The chemical problem at this site was how to grip a patchwork of strands and glycine-rich loops, where a tryptophan, prolines and small aliphatic side chains lay among charged groups. A binder had to cover the greasy parts without leaving the charges stranded.

The target was an acyltransferase from Actinomycetes: MSSLVRPGVIFRDRKVSIGSGSTVNYRCIFDNRVGVEVGNSVGIGIGVVFLNTDHNTDDPASRAGKSIWGPISVGDGAFIGSGSTILPGVSIGEGCVIGAGAVVTKDCLPHGLYAGTPAKRIRDLPLPSADTERALNVG

The starting binder was a nanobody: EVQLVESGGGLVQPGGSLRLSCAASGGTFSTNHMGWFRQAPGKEREFVAAIFLRSGFTAYADSVKGRFTISADNSKNTAYLQMNSLKPEDTAVYYCAKKGDNIFDDWGQGTLVTVSS

Folding the sequences together gives this model.
Amino acid sequence: MSSLVRPGVIFRDRKVSIGSGSTVNYRCIFDNRVGVEVGNSVGIGIGVVFLNTDHNTDDPASRAGKSIWGPISVGDGAFIGSGSTILPGVSIGEGCVIGAGAVVTKDCLPHGLYAGTPAKRIRDLPLPSADTERALNVG
Amino acid sequence: EVQLVESGGGLVQPGGSLRLSCAASGGTFSTNHMGWFRQAPGKEREFVAAIFLRSGFTAYADSVKGRFTISADNSKNTAYLQMNSLKPEDTAVYYCAKKGDNIFDDWGQGTLVTVSS
């Protein structure tokens, strides 16, 4: 099945992949200069921002220094709450839930609820059963 | 610590091909993302290509799309950049990069590619 991208979504570049069954809601922004991969069956809320680029900040005379880059991946079945910001280089594991308005600064291990600024793992979410895991994977 | 070693650079005529390799050693075997960047004389380092190792998704700079192909062999902890239809504008030092904690922050020392008649 195809993915659904709602109006007002901005893609800075063509370096994006959005898997089947996924939805990108209104007014999301993809700064996808080095790649943003969204897996299958992912729900992305309104106004979520994905950042691929940042600046080195070591020089006090010019905090917006040389460019740094980080690709972003969002695992299958994840749900990203509205208004969240995903920083460069973040991998959001499969089945994660990101609370609304979160700022995700580090990788999120699978099947966790993450929330806040910066986002922290709040609790574990139900894992797929052994039968469900076999159905989703070939092995 | 992770060490990245690029190889395969050299002098080639326009229209020619080269295959760059980036062998990673040290650190963990698990690599989520690898990429290639380049820097021409007097210019800033620019993105060339990335591969998302979990899914196989690849991303390319517009200037190289259709001509360059990034790939990886996880069993050898190695990424490759196949460069076809090379142009003088592709002349640069090519750097391999690997995602560290968050961003591309592990870098090789670079391999020079010169495309000229």

Numbering ran sequentially along each chain, not by an antibody scheme. Structures and outcomes alike came from computational prediction, with no assay behind them. Each candidate was built from, and compared with, the best design so far, called the template.

## Candidate 1

F57E/F104Y changed two binder phenylalanines. Phe57 in CDR2 had lain on the target's Val16, Ser17 and Glu37; Phe104 in CDR3 had covered target Trp69 and Pro71, with a backbone hydrogen bond to Trp69. The candidate ranked far worse and could not be placed reliably. Putting an acid beside Glu37 was one plausible cause.

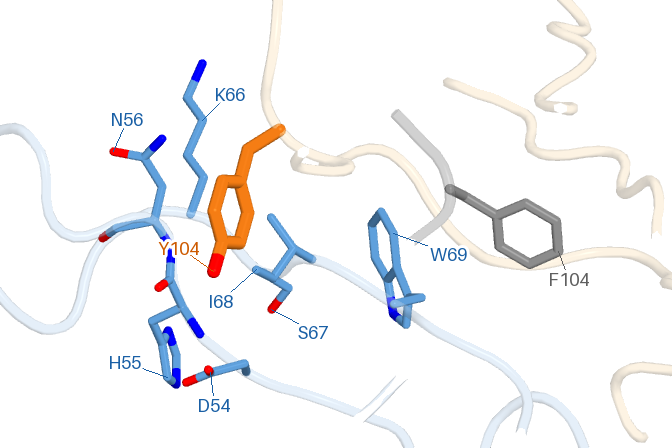
F104Y near target Ile68 and Trp69, with the old side chain gray, the new one orange and target residues blue. In every panel, a dashed line is a polar contact in that particular model; the text goes by what most predictions agree on, which may be fewer bonds.

## Candidate 2

L53V/A59T altered CDR2, where Leu53 had no lasting contact and Ala59 touched target Lys15. The pair ranked better and became the template. Val53 stayed out of contact, while Thr59 added packing on target Val34 and a hydrogen bond to its backbone. That made threonine the likelier contributor, though neither edit was tested alone.

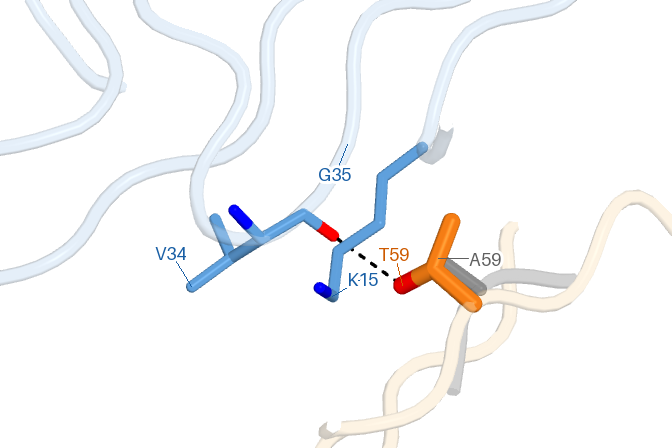
A59T beside target Lys15, Val34 and Gly35.

## Candidate 3

In F52H/I103K, the binder gave up Phe52, which spanned target Gly35, Glu37, Pro71 and Ser73, and Ile103, which rested on target Ile68, Trp69 and Pro88. A large destabilization was predicted, with no dependable pose. Both replacements were more polar and probably suited these largely nonpolar patches poorly.

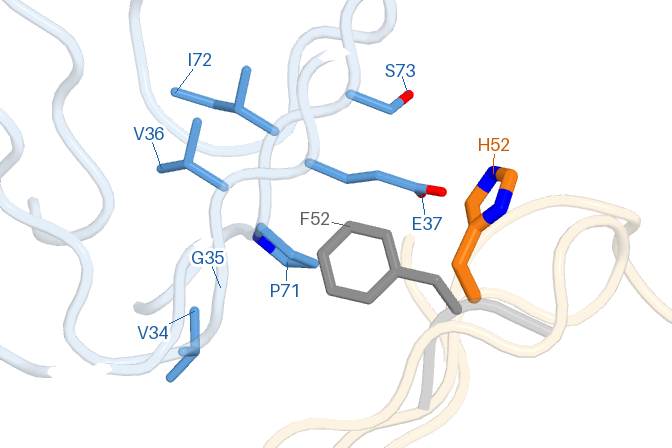
F52H among target Gly35, Glu37, Pro71 and Ser73.

## Candidate 4

N102T replaced a CDR3 asparagine that hydrogen-bonded to the backbone of target Thr105. It was predicted to stabilize the complex and was carried forward. Thr102 settled against target Gly89, and binder Ile103 regained an earlier contact with target Gly70, suggesting that the loop sat more snugly.

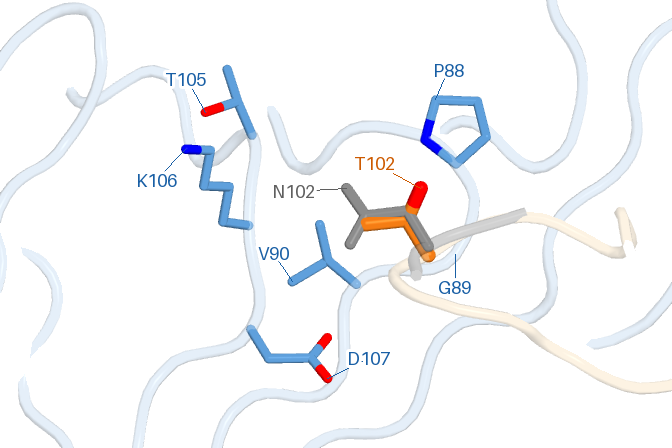
N102T near target Gly89 and Thr105.

## Candidate 5

F52L/I103T removed the binder's ring over target Gly35, Glu37 and Pro71 and its isoleucine against Ile68, Trp69, Gly70 and Pro88. This ranked far worse, leaving the pose uncertain. Shrinking two packing residues together may have cost too much buried surface.

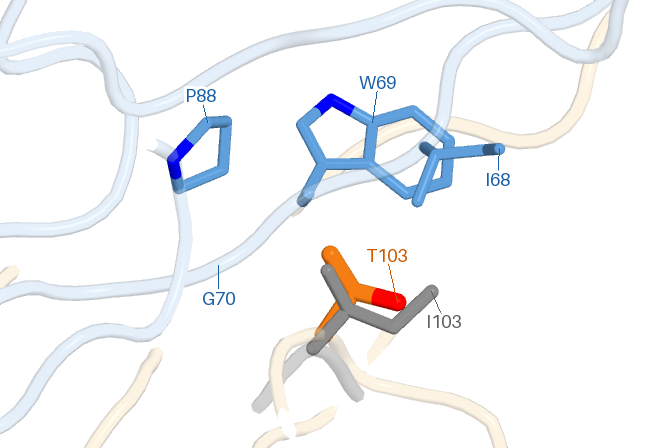
I103T beside target Ile68, Trp69, Gly70 and Pro88.

## Candidate 6

I103S changed only that isoleucine, with the same four target neighbors. The candidate ranked worse. Serine merely grazed them, and binder Thr102 left target Gly89, so in this pose the patch apparently needed nonpolar bulk.

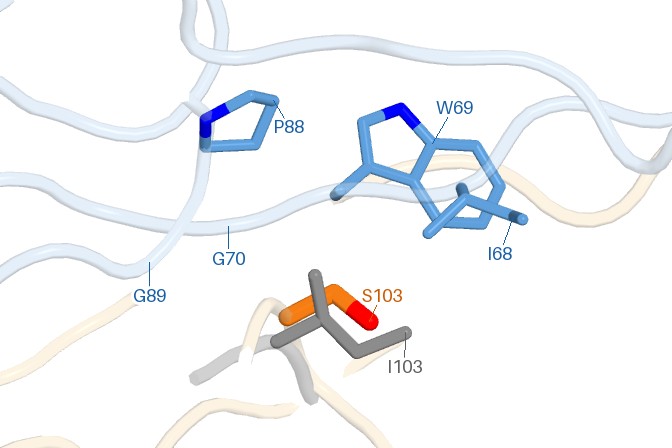
I103S facing target Ile68, Trp69, Gly70 and Pro88.

## Candidate 7

K99L/F104Y paired the tyrosine edit, at the ring covering target Trp69 and Pro71, with a change to binder Lys99. That lysine had hydrogen-bonded to target Gly89 and Ser91 and formed a salt bridge with Asp107. The prediction was a less stable complex. Leu99 touched target Pro71 and Tyr104 moved to Ile68, while both Tyr104 and binder Ile103 lacked contact with Trp69. Lost polar bonds or disturbed packing could have been responsible.

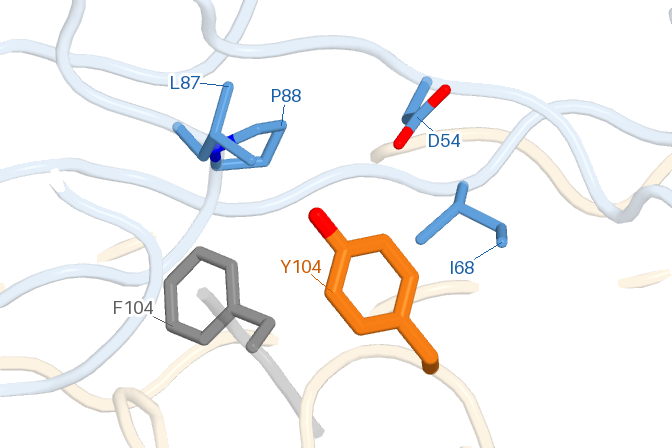
F104Y near target Ile68, Leu87 and Pro88.

## Candidate 8

D101R reversed the charge of a CDR3 aspartate that only brushed target Asp107. It ranked worse. Arginine formed no salt bridge there, and binder Thr102 lost target Gly89, though these contacts did not clearly explain the result.

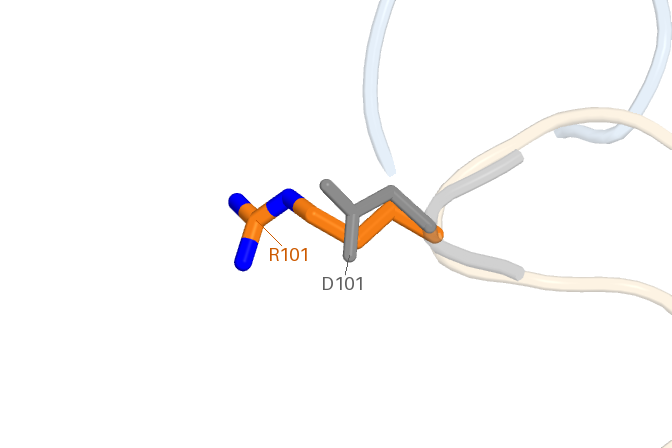
D101R, with no target residue close enough to draw.

## Candidate 9

T59G/F104L took away the binder's threonine on target Lys15 and Val34 and its ring on Trp69 and Pro71. The edits were predicted to destabilize the complex. The pose shifted, Gly59 scarcely reached Lys15, and Leu104 found no steady partner. Two anchors had probably loosened together.

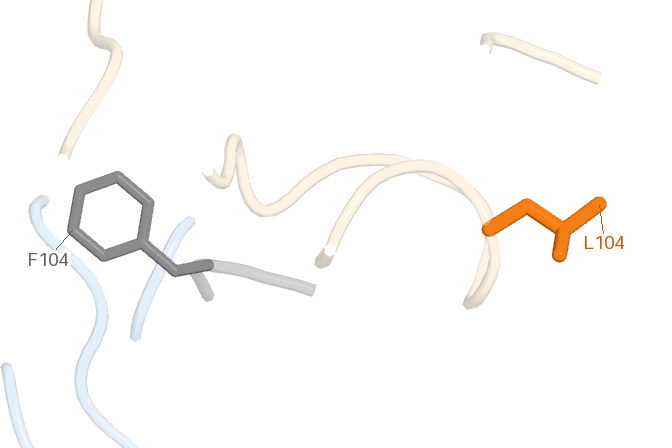
F104L, with no target residue within drawing range.

## Candidate 10

K99R kept the positive charge of the binder lysine that engaged target Gly89, Ser91 and Asp107. The ranking was essentially unchanged, and the template stayed. Arginine only skimmed Gly89, which suggested that the lysine's bonds were less essential than they looked.

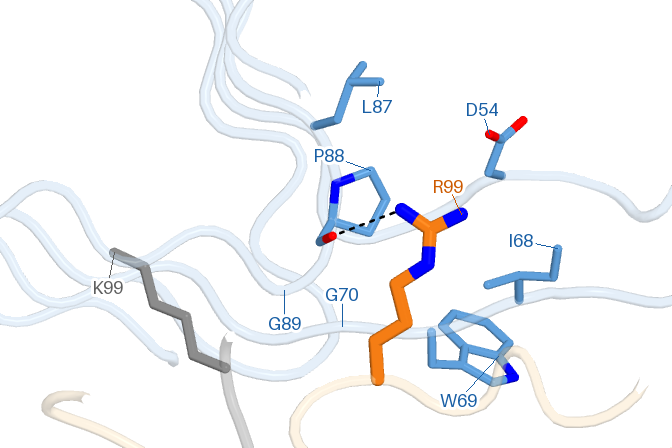
K99R near target Trp69, Pro88 and Gly89.

## Candidate 11

F57E/F104I again replaced the binder's rings on target Val16, Ser17 and Glu37 and on Trp69 and Pro71. It ranked far worse. In a shifted pose, Glu57 hardly touched Ser17, Ile104 made no stable contact, and binder Thr59 lost its hydrogen bond. New backbone bonds from binder His33 to target Pro71 and Gly89 apparently could not compensate.

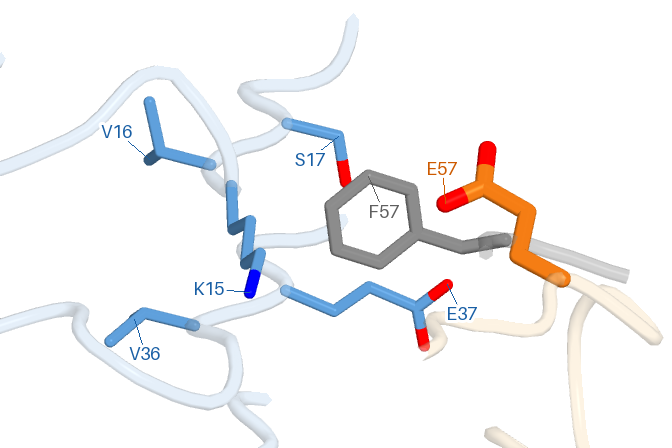
F57E near target Val16, Ser17 and Glu37.

## Candidate 12

F52N changed just the binder ring lying over target Gly35, Glu37 and Pro71. The model predicted destabilization. Asparagine hydrogen-bonded to Glu37 but gave up the packing, so a broad nonpolar face seemed worth more here than one polar bond.

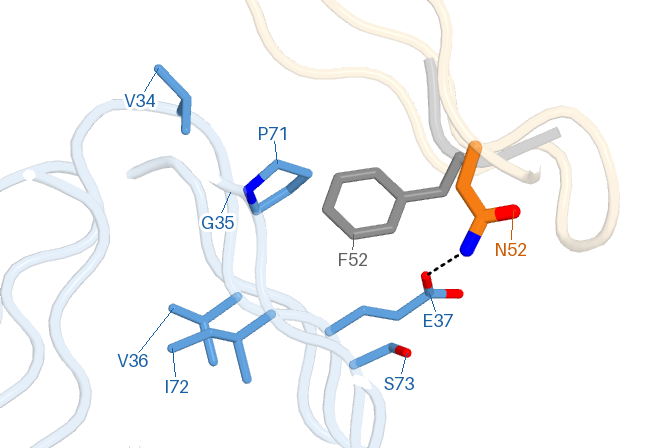
F52N among target Gly35, Glu37 and Pro71.

## Candidate 13

F52V/S55K altered that same ring along with binder Ser55, a hydrogen-bond partner of target Glu37. The result ranked worse. Valine retained only target Pro71, and lysine formed a salt bridge with target Asp76. That ion pair probably did not repay the contacts lost around Glu37.

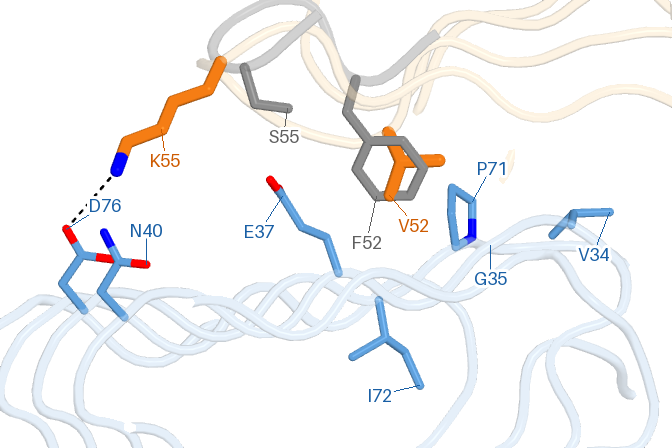
F52V/S55K near target Glu37, Pro71 and Asp76.

## Candidate 14

T58A trimmed a CDR2 threonine with no persistent target contact. Predicted stability stayed about level, and the edit was not kept. Alanine likewise had no partner, consistent with a position outside the interface.

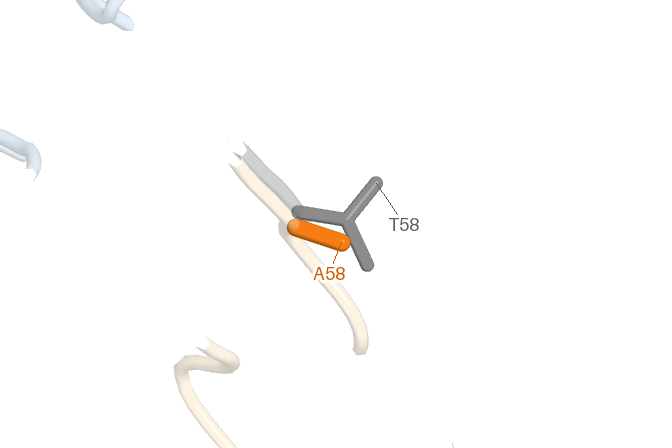
T58A, with no target residue near enough to show.

## Candidate 15

S55Y/F104W enlarged the binder's serine at target Glu37 and its ring on Trp69 and Pro71. It ranked far worse, and no trustworthy pose emerged. Crowding at either position was possible but could not be confirmed.

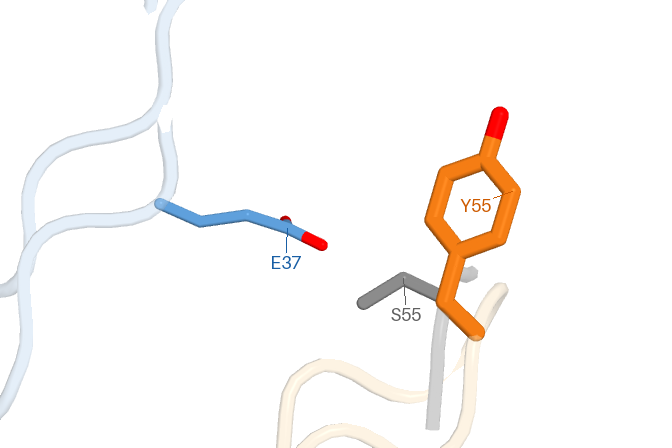
S55Y beside target Glu37.

## Candidate 16

F57L/D101T replaced the binder's ring on target Val16, Ser17 and Glu37 and the aspartate that grazed Asp107. Strong destabilization was predicted, without a reliable pose. Losing the flat ring against the strand was a likely cause, although edits at 101 could also carry a cost.

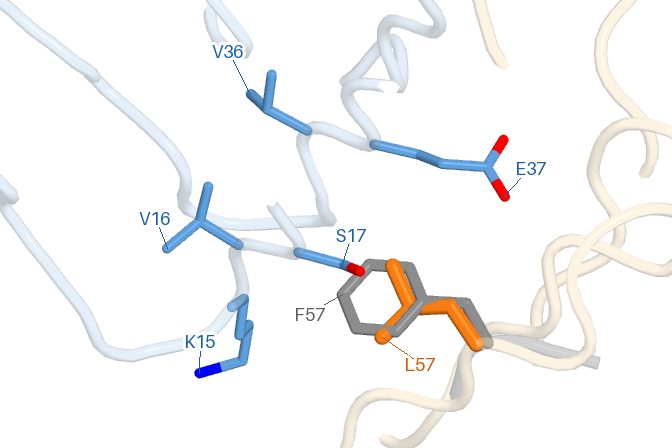
F57L near target Val16, Ser17 and Glu37.

## Candidate 17

I103S/F104R made two CDR3 residues polar. Ile103 had packed on target Ile68, Trp69, Gly70 and Pro88, and Phe104 on Trp69 and Pro71. The candidate ranked better and became the template.

Neither new residue held a steady contact; instead, the pose shifted. Binder His33 bonded to the backbones of target Pro71 and Gly89 and packed on Ile72. Binder Lys98 now engaged target Ser91 and Asp107, while binder Gly100 supplied the backbone bond to Trp69. Because I103S alone had ranked worse, the gain presumably depended on Arg104 or on the combination, acting through this rearrangement.

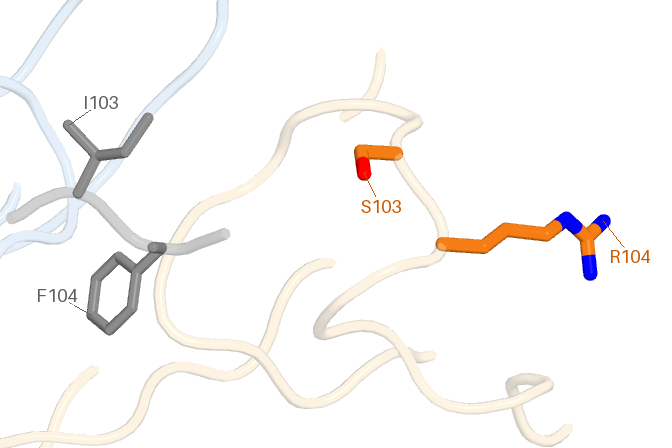
I103S/F104R, with no target residue close enough to draw.

## What this target wants

The best design carried A59T and L53V, N102T, and I103S/F104R. It ranked far better than the start, with a moderately confident predicted interface.

Its sequence was: EVQLVESGGGLVQPGGSLRLSCAASGGTFSTNHMGWFRQAPGKEREFVAAIFVRSGFTTYADSVKGRFTISADNSKNTAYLQMNSLKPEDTAVYYCAKKGDTSRDDWGQGTLVTVSS

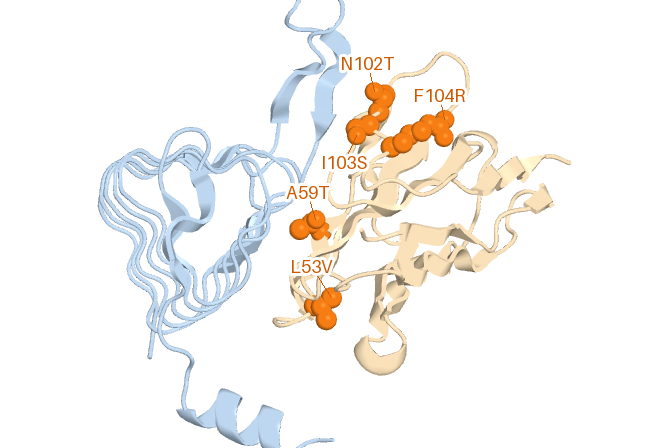
The final complex, with the target pale blue, the binder pale orange and side chains differing from the start as orange spheres.

The predictions favored an aromatic CDR2: Phe52 over target Gly35, Glu37 and Pro71, and Phe57 along Lys15 to Ser17. Every candidate replacing either ranked worse, although only position 52 was tested alone. Beside them, the favored designs kept a small hydrogen-bonding Ser55 at target Glu37 and Thr59 at Val34, while framework Phe37 and Phe47 covered target Trp69.

CDR3 had two modelled solutions. The original pose favored nonpolar bulk at 103 and 104, and threonine over asparagine at 102. The better-ranked pose used binder His33 around target Pro71 and Ser91, Lys98 at Asp107, and a backbone bond from Gly100 to Trp69.

The predictions argued against trading CDR2 rings for isolated polar bonds, placing an acid near target Glu37, putting arginine at binder position 101, or shrinking Ile103 alone.